# Redesigning an antibody against a bacterial thioredoxin-like fold protein

Target sequence: MEIKVLGTGCPKCKALEKITREVVEESNLNATISKVEDIVEIMKFNVMTTPALVVDGKVVLKGRVPSNDELKEILTKKVFML

Starting antibody Fv: VH: EVQLQESGPSLVKPSQTLSLTCSVTGDSITRDNYSWIRKFPGNKLEYMGYIEADGNAHYHPSLKSRISITRDTSKNQHYLQLSSVTTEDTATYYCANEGLQYWGEGTLVTVSA VL: DIVLTQSPATLSVTPGDSVSLSCRASQSVSGYLHWYQQKSHESPRLLIKYALAPDSGIPSRFSGSGSGTDFTLSINSVETEDFGMYFCQQNKSDLHTFGGGTKLEIK

This is the structural model for those sequences.
């Protein structure tokens, strides 16, 4: 599972990254987490709102920081979330 | 394709509450964040606030005491309420997604006695 | 608040002229600066994303440049359909803001 956190290090961006690492660890997911701060790379996902979370190339969340439980559901159940 | 349409009264009296509806077609409103923007006479734009996909709303500080943005997911609609209006609230009101990629047609609201 | 200052307020040109519109931010927006066009009786239209990237279907005569606090929208060889209002907008912060606009009008 490849997870990308899009954004330039704003407070919400840092919070999203932190909770994503926590949920991956708590759920024992085999995932690689990376940050994408380069505007050119961010715009390839056609996202105009940051932070955003990309899982295996799909934008699953944008413009907010979810609860731990919501993010766990997104990452563990692979439910179609938009 | 996603389409947005504003609706509501075109004339509101001072001190009343301005209430507008944004109807969204072509996708579920639970899949994006949505904004209200207004354009004053003289072509000035003001970002009023937005509502997140989970229902949490965020407002411009200058409007915080008078504004409410809500939604009804069963109707696929967002709502703007602006209380205690004055003639200075006369504007064209738009809804859009938070990324401002999709805009409604806009609706002119005039506040006058 | 991040204040966006657009200049000039009005730009009068003849079709075929090339023009530049300025947007200055009161603090860095890092490239989270977008350009919109609004013609009479229409809704705003996204032109340039992230200071630099034209949106889909935007004519090649439109281009953006700049970063940080100083941004420019350039129109090479203005056409008659280009007259109208131009706004910059930032979404670096949760409190999104617009510039005051530049009116592009026929001379």
């Amino acid at each position: 599972m490849e997870i990308k956190v899009l954004g330039t290090g704003c407070p919400k961006c840092k919070a999203l990254e932190k909770i994503t690492r926590e949920v991956v660890e708590e759920s024992n997911l085999n995932a690689t987490i990376s940050k994408v701060e380069d505007i050119v790379e961010i715009m390839k996902f056609n996202v105009m709102t940051t932070p955003a979370l990309v899982v295996d190339g799909k934008v699953v969340l944008k413009g907010r920081v979810p609860s731990n439980d919501e993010l766990k559901e997104i990452l563990t159940k692979k439910v179609f979330m938009l | 394709e996603v389409q947005l349409q504003e609706s509501g009264p075109s004339l509101v009296k001072p001190s009343q509450t301005l209430s507008l509806t944004c109807s969204v077609t072509g996708d579920s409103i639970t899949r994006d964040n949505y904004s209200w923007i207004r354009k004053f006479p003289g072509n000035k734009l003001e970002y009023m606030g937005y509502i997140e996909a989970d229902g949490n709303a965020h407002y411009h500080p200058s409007l915080k005491s008078r504004i409410s943005i809500t939604r009804d997911t069963s109707k696929n609609q967002h709502y703007l309420q602006l209380s205690s209006v004055t003639t200075e609230d006369t504007a064209t009101y738009y809804c859009a997604n938070e990324g401002l990629q999709y805009w409604g047609e806009g609706t002119l609201v005039t506040v006058s006695a | 608040d991040i204040v966006l200052t657009q200049s000039p307020a009005t730009l009068s040109v003849t079709p075929g002229d090339s023009v530049s519109l300025s947007c200055r931010a009161s603090q860095s927006v890092s490239g989270y600066l977008h350009w919109y066009q609004q013609k009479s009786h229409e809704s705003p239209r996204l032109l340039i994303k992230y200071a630099l990237a034209p949106d889909s279907g935007i004519p090649s005569r439109f281009s953006g440049s700049g970063s940080g606090t100083d941004f420019t929208l350039s129109i090479n060889s203005v056409e008659t359909e280009d007259f109208g209002m131009y706004f910059c907008q930032q979404n670096k912060s949760d409190l999104h803001t617009f510039g005051g606009g530049t009116k592009l009008e026929i001379k």

The target is a bacterial thioredoxin-like fold domain-containing protein. The antibody's light chain covers a hydrophobic patch formed by the target's helical I39 and M43 and loop residue M48. Acidic heavy-chain residues pair with the target's K12, K62 and R64.

Numbering runs sequentially along each chain, without an antibody scheme. However plausible, all structures and binding effects here are computed rather than measured.

## Light-chain Y32F

How does predicted binding shift, if at all, with light-chain Y32F? It hardly shifts, so the starting design remains the parent, the best so far and the basis for the next change.

In CDR-L1, tyrosine rests against target T8 and T50. Phenylalanine, lacking the hydroxyl, meets T8 and I39, while heavy-chain E52 and D54 lose contact with target R64. The hydroxyl appears dispensable.

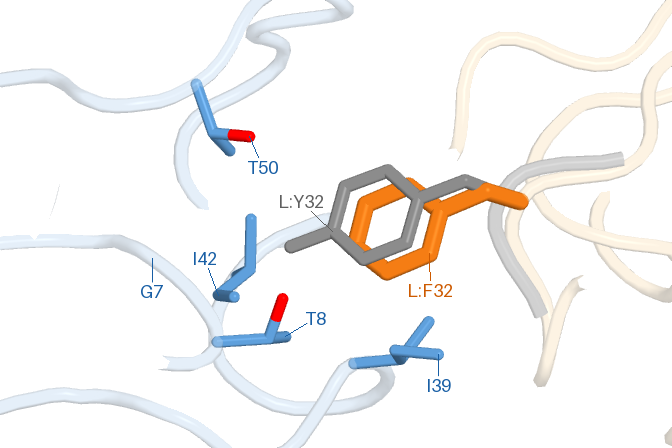
Light-chain Y32F near target T8, I39 and T50, with the old side chain gray, the new one orange and target residues blue. The close-ups each come from a single predicted structure, whose polar contacts are dashed; the text goes by what most predictions agree on, which may be fewer bonds.

## Light-chain Y32S+Y50N

Is light-chain Y32S+Y50N expected to bind worse? Yes, far worse, and the parent stays.

Besides the Y32 ring, this removes Y50 in CDR-L2, which covers target I39, M43 and M48 and hydrogen-bonds to the V47 backbone. The design has no reliable pose. Small polar residues probably cover this greasy surface poorly, but the pair cannot show which change is responsible.

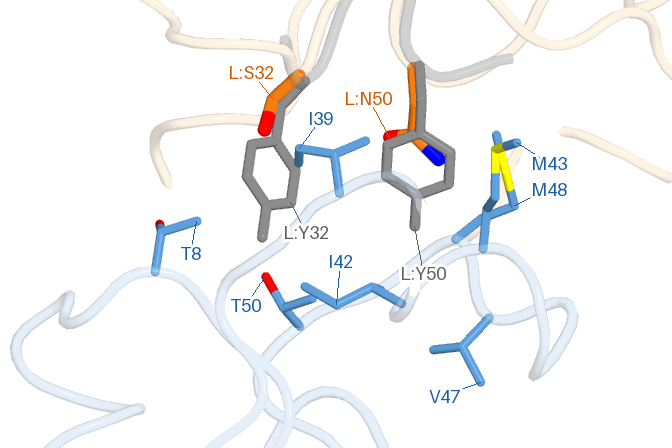
Light-chain Y32S+Y50N laid onto the parent's pose, near target T8, I39, M43 and M48.

## Heavy-chain R31I

Does heavy-chain R31I make a weaker predicted binder? No, a stronger one, which becomes the parent.

The CDR-H1 arginine leans on target L82. Isoleucine instead forms a backbone-to-backbone hydrogen bond with target K62, and heavy-chain A53 and E98 gain contacts with target R64 and T49, respectively. A compact, branched side chain may help the loop settle against the target's strand.

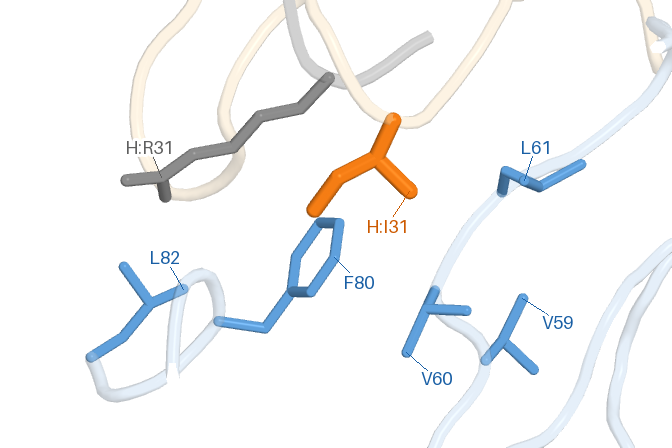
Heavy-chain R31I beside target V60, L61 and L82.

## Light-chain K49Y

What happens to predicted affinity with light-chain K49Y? It falls, so lysine stays.

This framework lysine lies against target M48, while tyrosine reaches both M43 and M48. The contacts don't explain the loss, but touching more of the target evidently guarantees nothing.

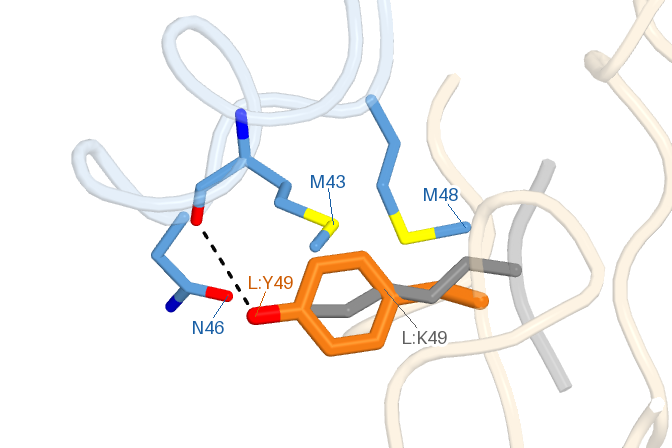
Light-chain K49Y with target M43, N46 and M48.

## Heavy-chain E98Q

Which way, if any, does modelled binding move with heavy-chain E98Q? Upward, and the change joins R31I in the parent.

Both versions of this CDR-H3 residue contact target T49. Heavy-chain I31 now meets target V60 and the heavy-chain G99 backbone hydrogen-bonds to T49, although light-chain Y50 loses its bond to target V47. Glutamine keeps glutamate's shape without the charge, so it is probably easier to bury.

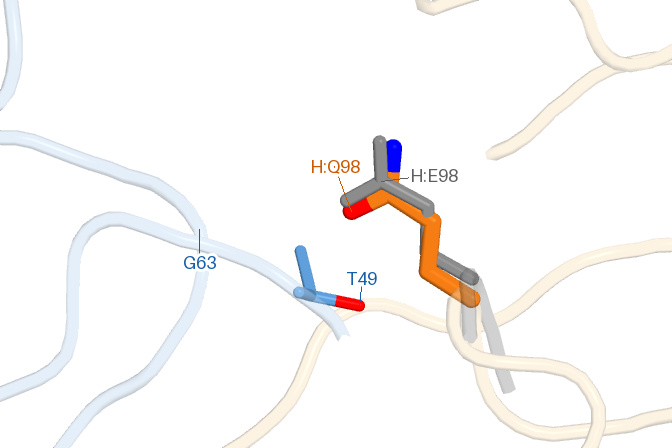
Heavy-chain E98Q beside target T49 and G63.

## Heavy-chain T30A + light-chain Y32S

Is heavy-chain T30A + light-chain Y32S predicted to bind worse? No, better, and both changes carry forward.

In CDR-H1, T30 makes a backbone hydrogen bond to target R64, which alanine only grazes. Light-chain Y32 hydrogen-bonds to target T8 and touches I39 in the parent, whereas serine makes no lasting contact. These losses don't explain the gain, and neither change can be credited alone. Serine's acceptance here does cast suspicion on light-chain Y50N in the earlier pair.

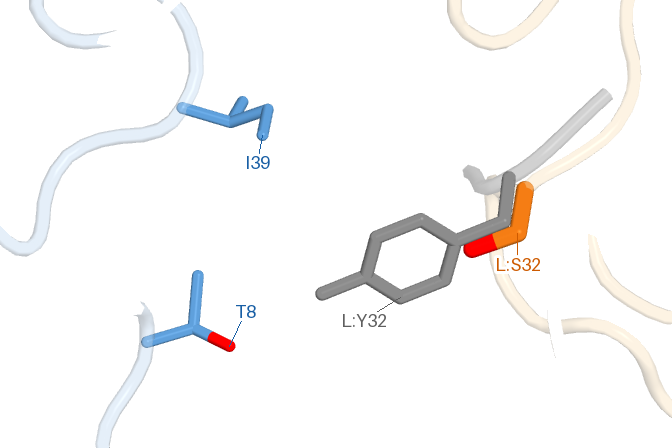
Light-chain Y32S near target T8 and I39.

## Light-chain Y50K

Does light-chain Y50K weaken predicted binding? Yes, greatly, so the parent keeps tyrosine.

The ring spans target I39, M43 and M48. Lysine retains only M43, and neighbouring light-chain K49 loses its own contact with that methionine. A flexible, charged chain seems a poor substitute for a broad aromatic face.

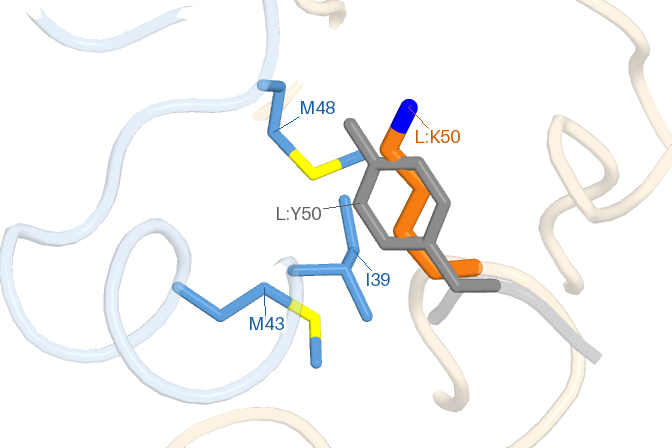
Light-chain Y50K against target I39, M43 and M48.

## Heavy-chain Q98Y

How does predicted affinity respond to heavy-chain Q98Y? It falls sharply, and glutamine stays.

Tyrosine touches target T49 just as glutamine does, and light-chain L46 gains contact with target M48, so the contacts offer no explanation. The ring may be too bulky for this spot.

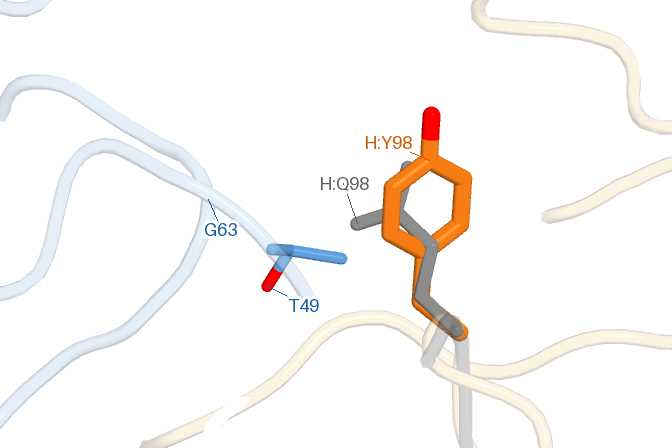
Heavy-chain Q98Y near target T49 and G63.

## Heavy-chain N33L + light-chain H34R

Does computed binding shift with heavy-chain N33L + light-chain H34R? It shifts far downward, and both changes are dropped.

N33 in CDR-H1 hydrogen-bonds to the target's G63 backbone, and H34 in CDR-L1 sits against target M48. No dependable pose emerges afterward. Leucine's side chain cannot hydrogen-bond, and arginine brings length and charge beside a methionine, so either could be at fault.

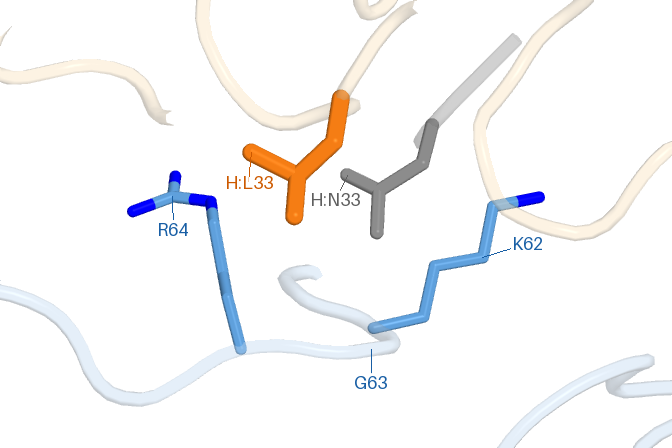
Heavy-chain N33L beside target K62, G63 and R64.

## Heavy-chain G99Y

Should we expect heavy-chain G99Y to bind worse? Yes, the prediction is much worse, and the parent stands.

This CDR-H3 glycine only brushes target M48 and T49. Tyrosine presses on both, but heavy-chain Q98 loses target T49, and heavy-chain Q101 and Y102 lose hydrogen bonds to target N46. The added bulk probably displaces the loop.

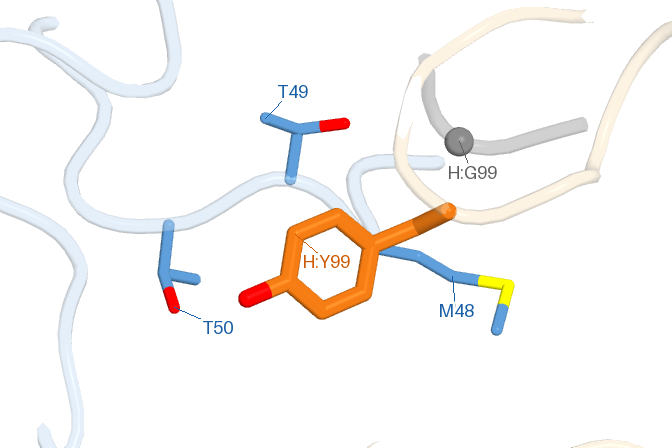
Heavy-chain G99Y with target M48, T49 and T50.

## Heavy-chain I31N+N33H

Does heavy-chain I31N+N33H give a weaker modelled binder? Yes, a far weaker one, so neither change is kept.

In the parent, I31 contacts target V60 and the K62 backbone, while N33 bonds to the target's G63 backbone. The new design cannot be placed with confidence. Asparagine may spoil the hydrophobic contact, or histidine the hydrogen-bond geometry, but their effects cannot be separated.

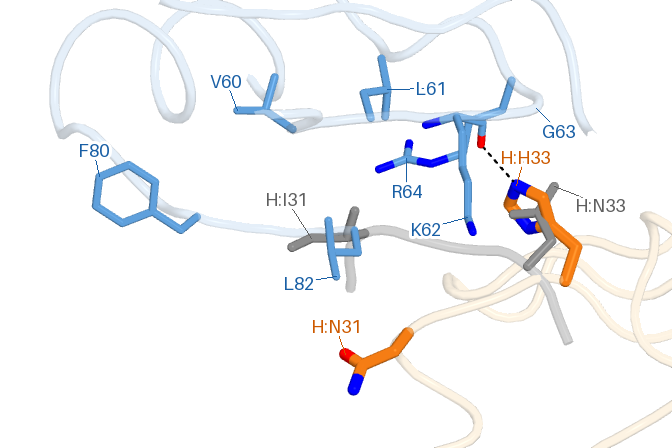
Heavy-chain I31N+N33H near target V60, K62 and G63.

## Heavy-chain I31R

What does heavy-chain I31R do to predicted affinity? It lowers it steeply, so isoleucine stays.

Restoring arginine gives up the contact with target V60 and the backbone bond to K62, leaving glancing touches on K62, F80 and L82. Heavy-chain Y102 also loses its bond to target N46. Light-chain gains at target M48 and V47 apparently cannot compensate, which strengthens the case for a compact hydrophobic residue here.

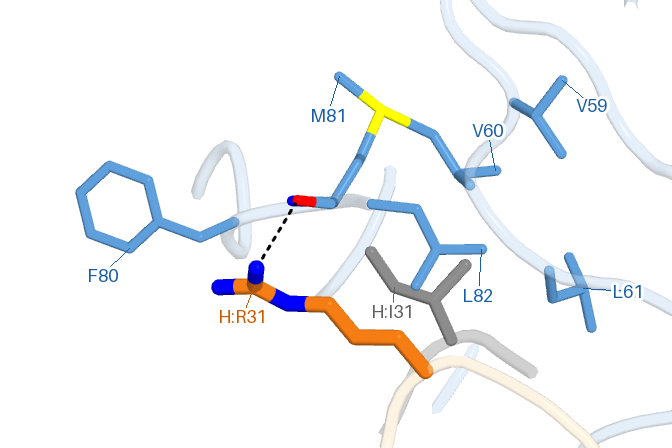
Heavy-chain I31R beside target V60, F80 and L82.

## Heavy-chain D32Y

How, if at all, does predicted binding move with heavy-chain D32Y? It moves far down, and the parent is retained.

This CDR-H1 aspartate nestles against target K62 and forms a salt bridge with it. The tyrosine design yields no trustworthy pose, plausibly because a large neutral ring replaces the lysine's charge partner.

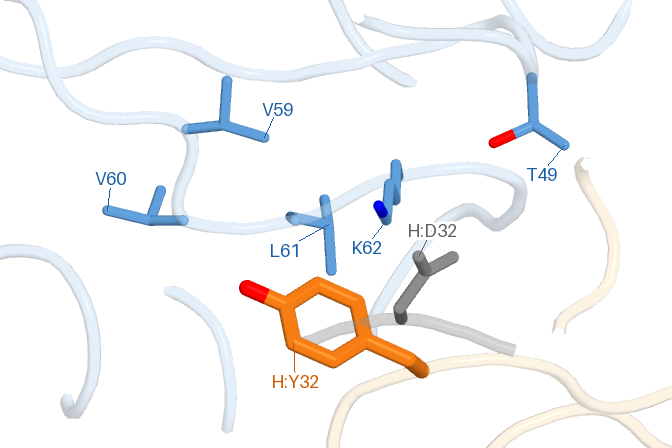
Heavy-chain D32Y near target T49, V60 and K62.

## Heavy-chain A30E

Is heavy-chain A30E predicted to bind worse? No, about equally, so alanine stays.

Both residues merely skim target R64. Glutamate could in principle pair with that arginine, but no salt bridge appears, suggesting this side chain sits too far out to matter much.

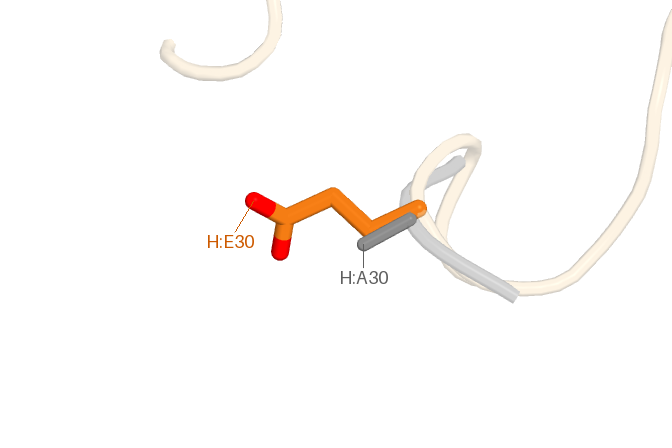
Heavy-chain A30E, with no target residue close enough to draw.

## Heavy-chain I31V

Does heavy-chain I31V weaken computed binding? No, it is essentially unchanged, and the parent keeps isoleucine.

Valine preserves both the contact with target V60 and the backbone bond to K62. Both side chains are hydrophobic and beta-branched, and isoleucine's extra carbon seems unnecessary.

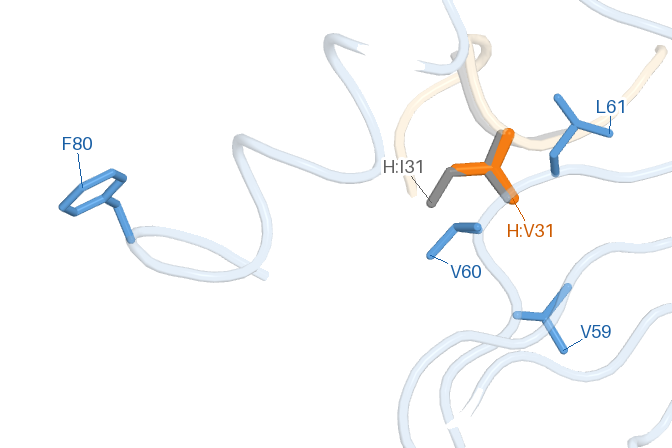
Heavy-chain I31V beside target V59, V60 and L61.

## The final design and what the target wants

The best design overall: VH: EVQLQESGPSLVKPSQTLSLTCSVTGDSIAIDNYSWIRKFPGNKLEYMGYIEADGNAHYHPSLKSRISITRDTSKNQHYLQLSSVTTEDTATYYCANQGLQYWGEGTLVTVSA VL: DIVLTQSPATLSVTPGDSVSLSCRASQSVSGSLHWYQQKSHESPRLLIKYALAPDSGIPSRFSGSGSGTDFTLSINSVETEDFGMYFCQQNKSDLHTFGGGTKLEIK

It carries heavy-chain T30A+R31I+E98Q and light-chain Y32S. Its predicted binding is far better than the starting antibody's, though confidence in the modelled interface is only moderate.

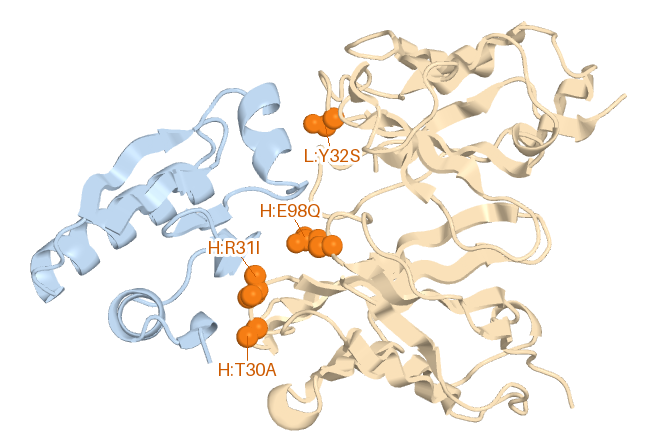
The final complex, with the target pale blue, the antibody pale orange and side chains that differ from the start as orange spheres.

Over the target's I39, M43 and M48, the predictions favor an aromatic face at light-chain Y50, supported by light-chain H34, K49 and A53, with N91 bonding to the target's M48 backbone. Along target V60 to G63, they favor heavy-chain isoleucine or valine at 31, aspartate at 32 and probably asparagine at 33, although that position changes only in pairs. In CDR-H3, they prefer neutral glutamine at 98 and tiny glycine at 99 beside target T49, with heavy-chain Q101 and Y102 bonding to target N46.

Heavy-chain 30 and light-chain 32 look tolerant. The predictions disfavor arginine at heavy-chain 31, losing the ring at light-chain 50, and adding tyrosine at heavy-chain 32, 98 or 99 or light-chain 49, even where the larger residue touches more of the target.